Q: The target is the phage head-tail connector protein from Enterococcus, with this sequence: MVNLESIKNSMRIDHTIDDFFIKQLIDTAGEYIKSAIDSSATDKDMDNYQQFDLAVSLLAQHWYLNRQEANSERIPVTVQALIQQIRGAYYADH

The starting binder is a nanobody, numbered sequentially along its chain: QVQLQESGGGLVQPGGSLRLSCAASGFTLSKYPMYWVRQAPEKGLEWVSTIMSSGRLRYYKDSVKGRFTVSRDNAKNTLYLQMNSLKPEDAAQYYCARGKGPSGFRLLTQYRGQGTQVTVSS

A: All the structures and binding outcomes discussed here come from computation, not from measurement.

Q: What does M to F at position 52 of the binder do?

A: Predicted binding is about the same. In CDR2, M52 rests against target Q24 and L25. The ring keeps both and adds F21, but binder R106 loses its salt bridge to target D43, so the changes may cancel. The starting design remains the reference, the best so far, on which each mutant is built.

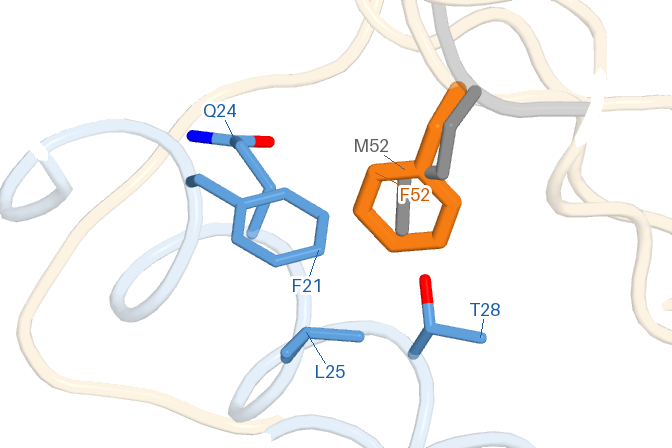
M to F at position 52, with the old side chain gray, the new one orange, and target F21, Q24, L25 and T28 blue. These views use one predicted model apiece and draw its polar contacts as dashes; the description keeps to bonds found in a majority of the models.

Q: And R to N at position 106, in CDR3?

A: This mutant is a far poorer predicted binder. Short, neutral asparagine cannot replace the salt bridge to target D43, and no reliable binding pose emerges. The previous mutant loses that bridge harmlessly, though, so it is probably not the whole explanation.

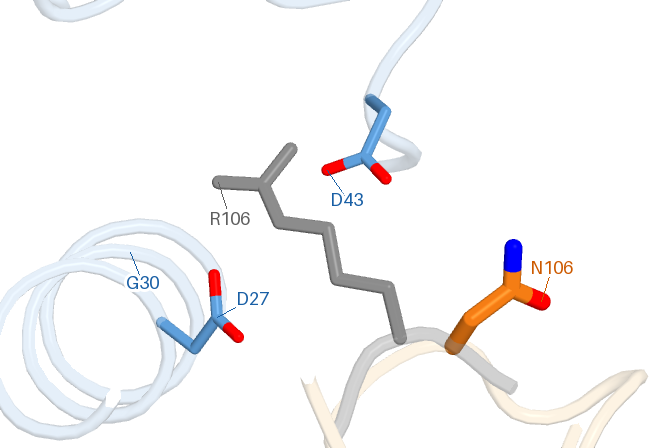
R to N at position 106, overlaid on the reference pose near target D27 and D43.

Q: What about Y to H at position 59 with P to Y at position 102?

A: The calculation strongly disfavors the pair. Y59 in CDR2 lies against target L25, T28 and W63, while P102 in CDR3 only grazes target F20 and K23. The mutant cannot be placed with confidence, and either substitution could be responsible.

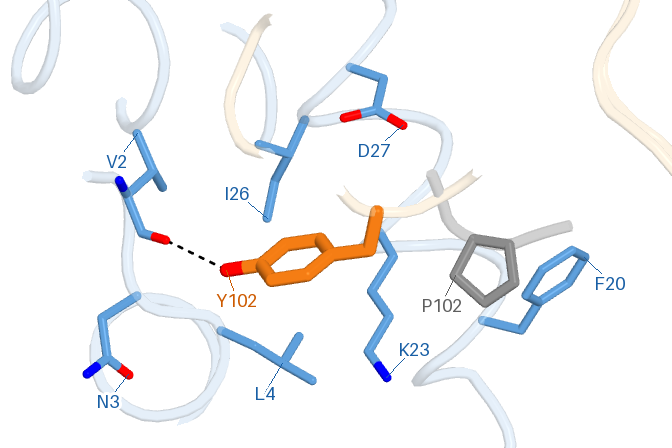
P to Y at position 102, with target residues including F20, K23 and D27.

Q: How does R to S at position 56 fare?

A: Expected affinity hardly moves. The CDR2 arginine hydrogen-bonds to the backbone of target Q68, whereas serine just brushes N71, so that bond seems dispensable. The reference keeps R56.

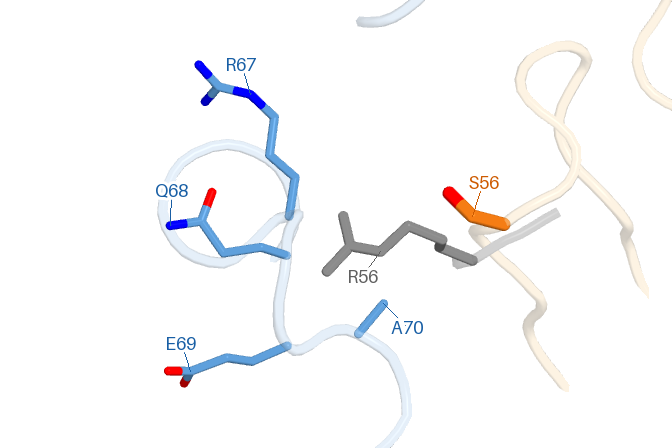
R to S at position 56, beside target R67, Q68, E69 and A70.

Q: And Y to R at position 35, in CDR1?

A: The calculation has no clear preference, so Y35 stays. Tyrosine only skims target T28, while arginine makes a hydrogen bond to Q24 and a salt bridge with D27. Losses may offset this: binder T50 no longer hydrogen-bonds to target T28, and binder K61 leaves target S35.

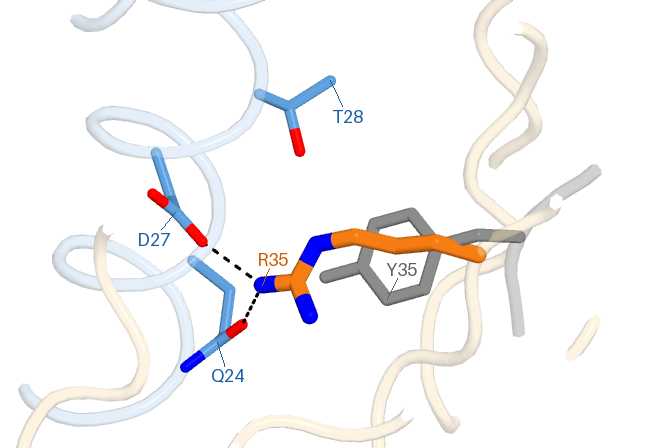
Y to R at position 35, with target Q24, D27 and T28.

Q: What happens with Y to D at position 59?

A: Predicted binding is much weaker, with no dependable pose. A small, charged side chain is probably a poor replacement for a ring covering the target's hydrophobic L25 and W63.

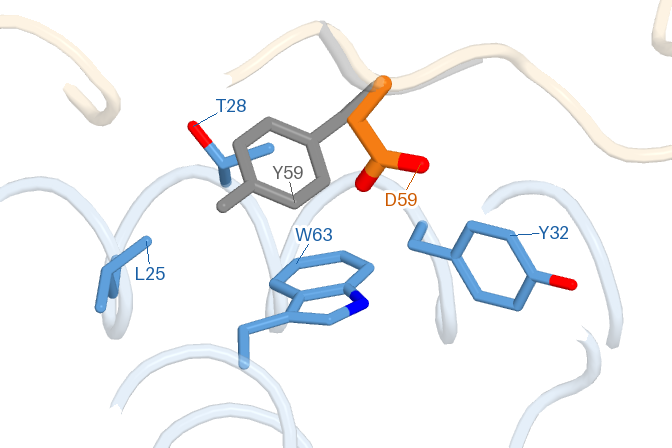
Y to D at position 59, overlaid on the reference pose near target L25, T28, Y32 and W63.

Q: And T to L at position 50?

A: It is expected to reduce affinity sharply. T50 in CDR2 sits against target T28 and hydrogen-bonds to it. Leucine is bulkier and lacks the hydroxyl, which may explain why no convincing complex is found.

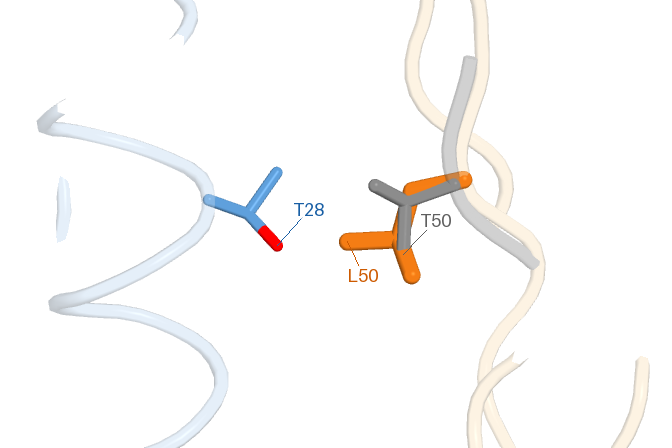
T to L at position 50, overlaid on the reference pose beside target T28.

Q: What of G to P at position 99 with S to P at position 103?

A: This is a much poorer predicted binder, and its placement is uncertain. Neither original CDR3 residue has a steady target contact, so lost contacts do not explain it. Proline restricts the backbone and may distort the loop.

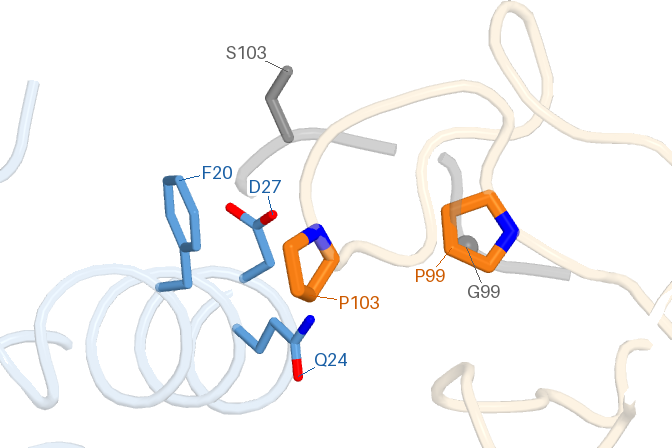
G to P at position 99 and S to P at position 103, overlaid on the reference pose near target F20, Q24 and D27.

Q: And P to S at position 33 with Y to G at position 59?

A: The pair is heavily disfavored by the calculation. P33 in CDR1 leans on target Q24, and glycine removes the ring that covers target L25, T28 and W63. No trustworthy pose remains, and the two effects cannot be separated.

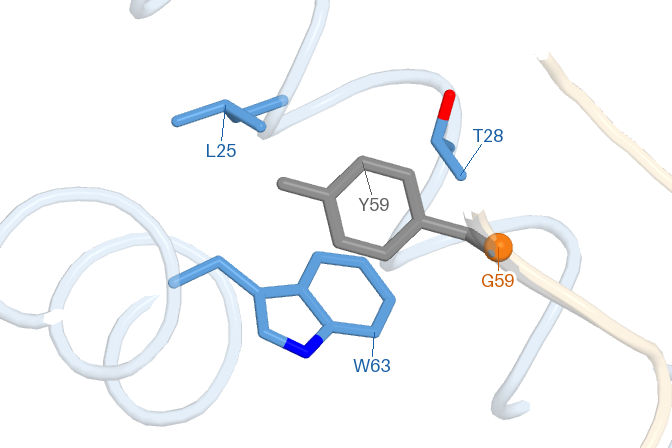
Y to G at position 59, overlaid on the reference pose near target L25, T28 and W63.

Q: How about T to Y at position 50?

A: Predicted binding is far weaker, without a settled pose. Tyrosine has a hydroxyl yet fares like leucine, suggesting that there is little room beside target T28.

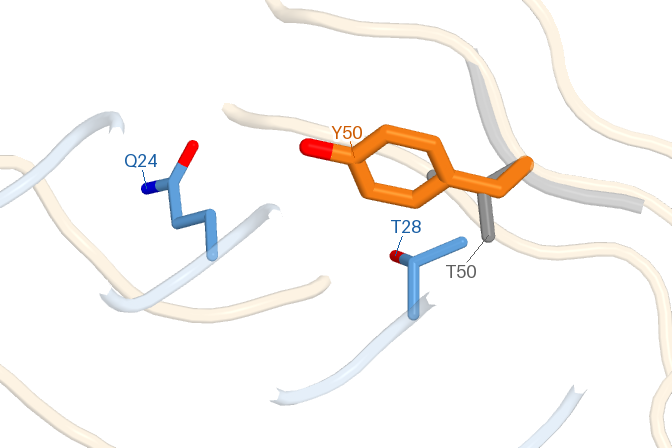
T to Y at position 50, overlaid on the reference pose near target Q24 and T28.

Q: What do S to N at position 54 and G to E at position 55 do together?

A: They give a better predicted binder, which becomes the reference. Neither CDR2 position touches the target steadily before or after, so the contacts leave the gain unexplained.

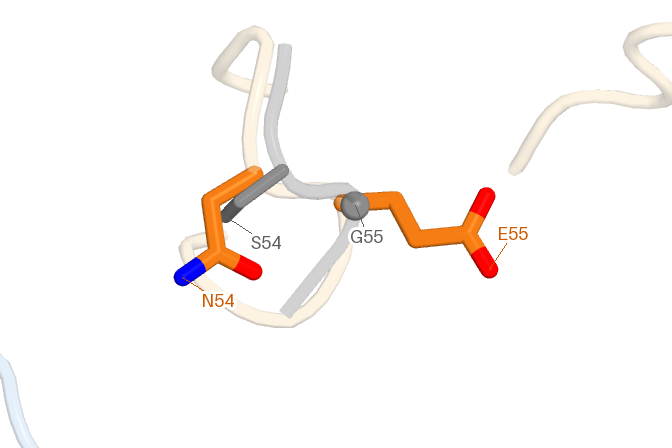
S to N at position 54 and G to E at position 55, with no target residue close enough to draw.

Q: And R to K at position 56?

A: Predicted binding is essentially unchanged, and R56 stays. Here arginine only grazes target Q68 and A70, and lysine keeps the charge and a faint contact with A70.

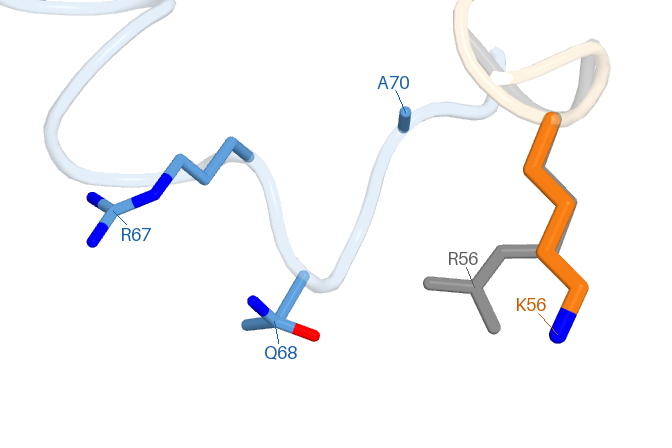
R to K at position 56, beside target R67, Q68 and A70.

Q: What about P to D at position 102?

A: It is expected to enhance affinity and is carried forward. Proline lies against target F20 and makes a backbone hydrogen bond to K23, while aspartate only just reaches K23. Thinner contacts do not explain a gain, though a negative charge near that lysine may help.

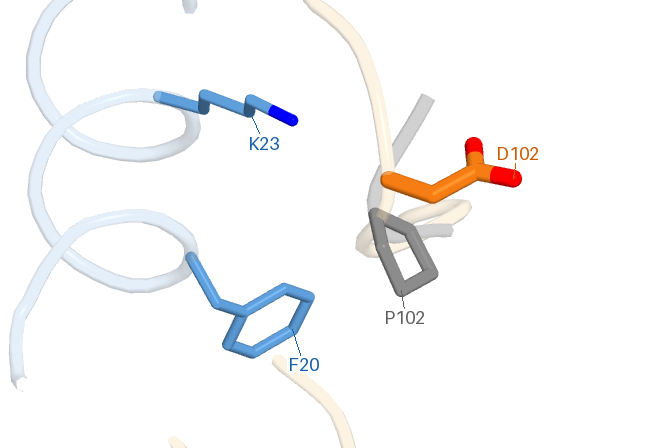
P to D at position 102, with target F20 and K23.

Q: And M to V at position 52 with F to E at position 105?

A: The calculation favors this mutant, making it the reference. Valine keeps target F21 and Q24 but gives up L25, and position 105 in CDR3 brushes target D27 either way. Binder S53 gains backbone and side-chain hydrogen bonds to target Q24, binder E55 meets target F21, and binder P33 leaves target F20. A smaller residue 52 may let CDR2 settle closer, but neither substitution is tested alone.

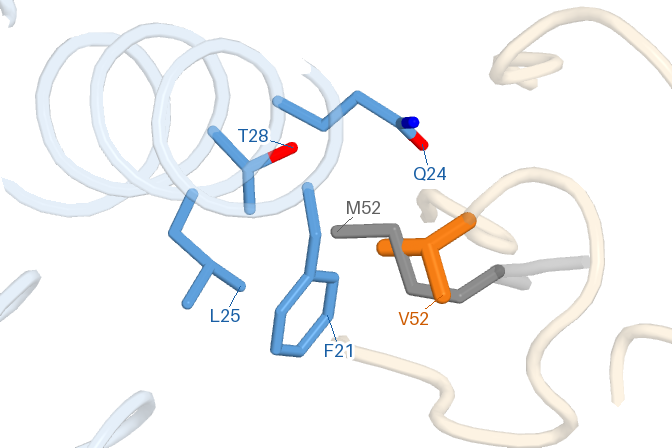
M to V at position 52, with target F21, Q24, L25 and T28.

Q: What follows from Y to L at position 35 with S to R at position 103?

A: Predicted binding is much weaker, and the pose shifts. Leucine loses tyrosine's light contacts with target D27, T28 and E31. Where serine skimmed target K23 and D27, arginine makes a backbone hydrogen bond to D27 and reaches target F52. Binder G101 and D102 also gain backbone bonds to D27, but binder K65 loses its bond to the backbone of target E73. New bonds apparently need not mean a better overall fit.

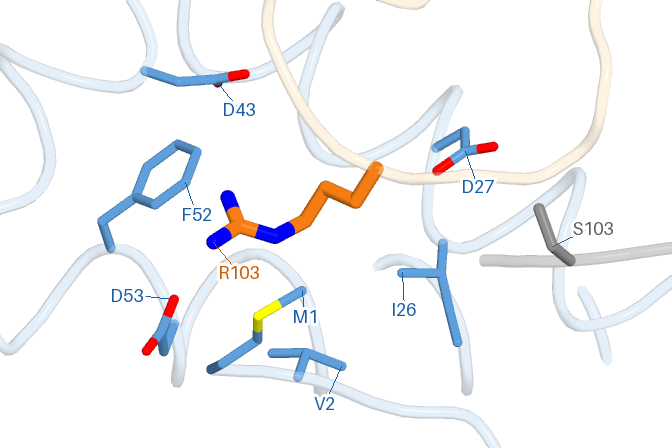
S to R at position 103, with the old binder overlaid on the new pose near target I26, D27 and F52.

Q: And V to L at position 52 with D to L at position 102?

A: The result is a poorer predicted binder. Residue 52 trades target F21 for L25, and residue 102 exchanges the backbone hydrogen bond it now makes to target K23 for a glancing contact with F20. Binder K65 again loses target E73. The cost could come from either substitution.

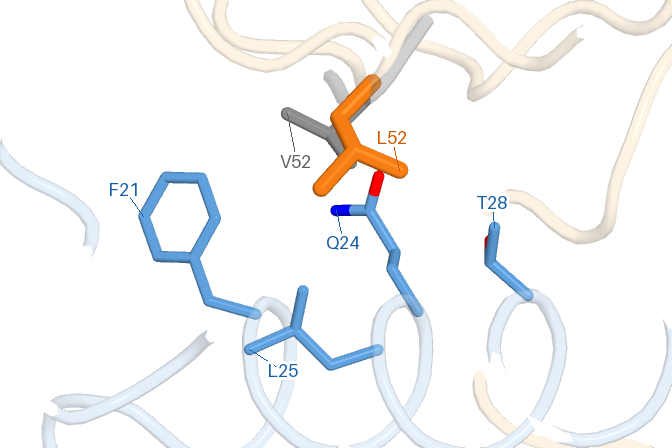
V to L at position 52, with target F21, Q24, L25 and T28.

Q: How does S to M at position 53 fare?

A: It is expected to reduce affinity. Methionine keeps the backbone hydrogen bond to target Q24 and reaches F20, but loses the bond made by serine's hydroxyl. That polar link seems worth more than the added hydrophobic contact.

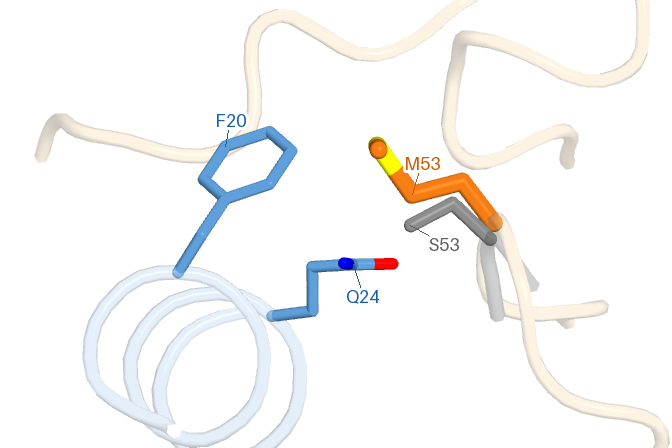
S to M at position 53, with target F20 and Q24.

Q: What about T to N at position 50 with D to S at position 102?

A: The calculation strongly disfavors it and finds no reliable pose. The original residues hydrogen-bond to target T28 and K23, respectively. The result fits the other losses at position 50, although serine may contribute.

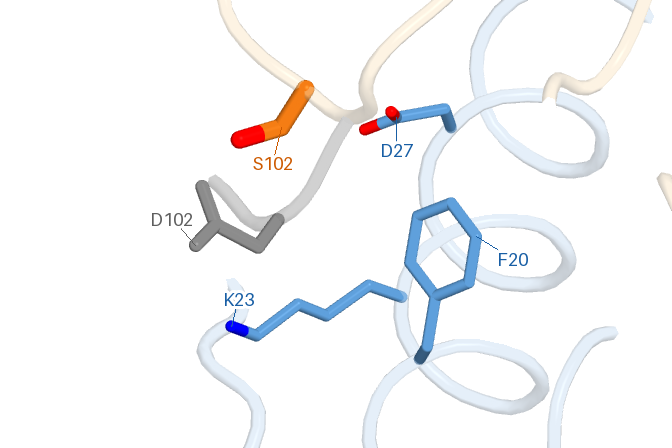
D to S at position 102, overlaid on the reference pose near target F20, K23 and D27.

Q: And E to G at position 55?

A: Predicted binding is stronger, and this mutant becomes the reference. Glycine gives up glutamate's contact with target F21, and binder V52 leaves target Q24, but binder R56 gains a hydrogen bond to the backbone of target R67. Glycine's flexibility may suit this turn. That hints that N54 supplied the earlier joint gain, though the surrounding sequence has since changed.

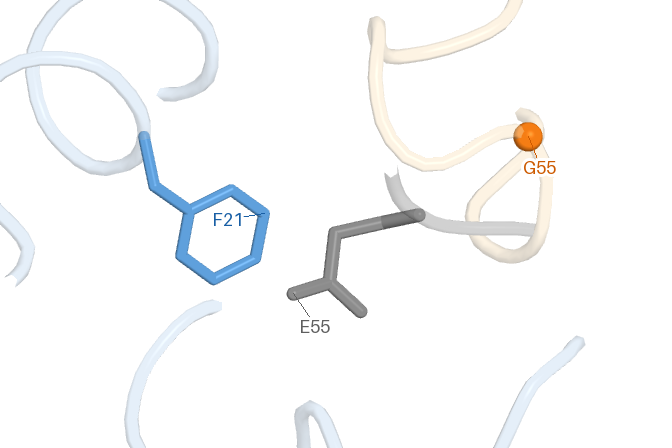
E to G at position 55, beside target F21.

Q: Which design comes out best overall?

A: This last reference, a far better predicted binder than the start: QVQLQESGGGLVQPGGSLRLSCAASGFTLSKYPMYWVRQAPEKGLEWVSTIVSNGRLRYYKDSVKGRFTVSRDNAKNTLYLQMNSLKPEDAAQYYCARGKGDSGERLLTQYRGQGTQVTVSS

It carries M to V at position 52, S to N at position 54, P to D at position 102 and F to E at position 105, and its interface is modelled with confidence.

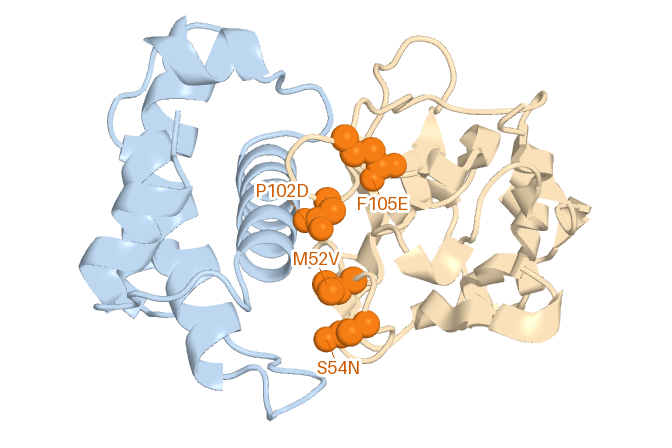
The whole final complex, with the target pale blue, the binder pale orange and side chains that differ from the start as orange spheres.

Q: So what does this target want from a binder?

A: The predictions favor a close fit of CDR2 against the target's helices. That means aromatic Y59 over target L25, T28 and W63, small, polar T50 bonded to target T28, compact, hydrophobic V52 on target F21, and the hydroxyl of S53 at target Q24. The framework adds W47 against target E31 and Y32, and hydrogen bonds from D62 and K65 to target Y32, though no mutant tests these residues.

Around that core, the calculation favors G55 and acidic D102, prefers arginine to asparagine at 106, and tolerates serine or lysine at 56. V52, N54 and E105 are supported only as members of pairs. The predictions argue against enlarging residue 50, replacing Y59, removing the hydroxyl at 53, or placing prolines at both 99 and 103.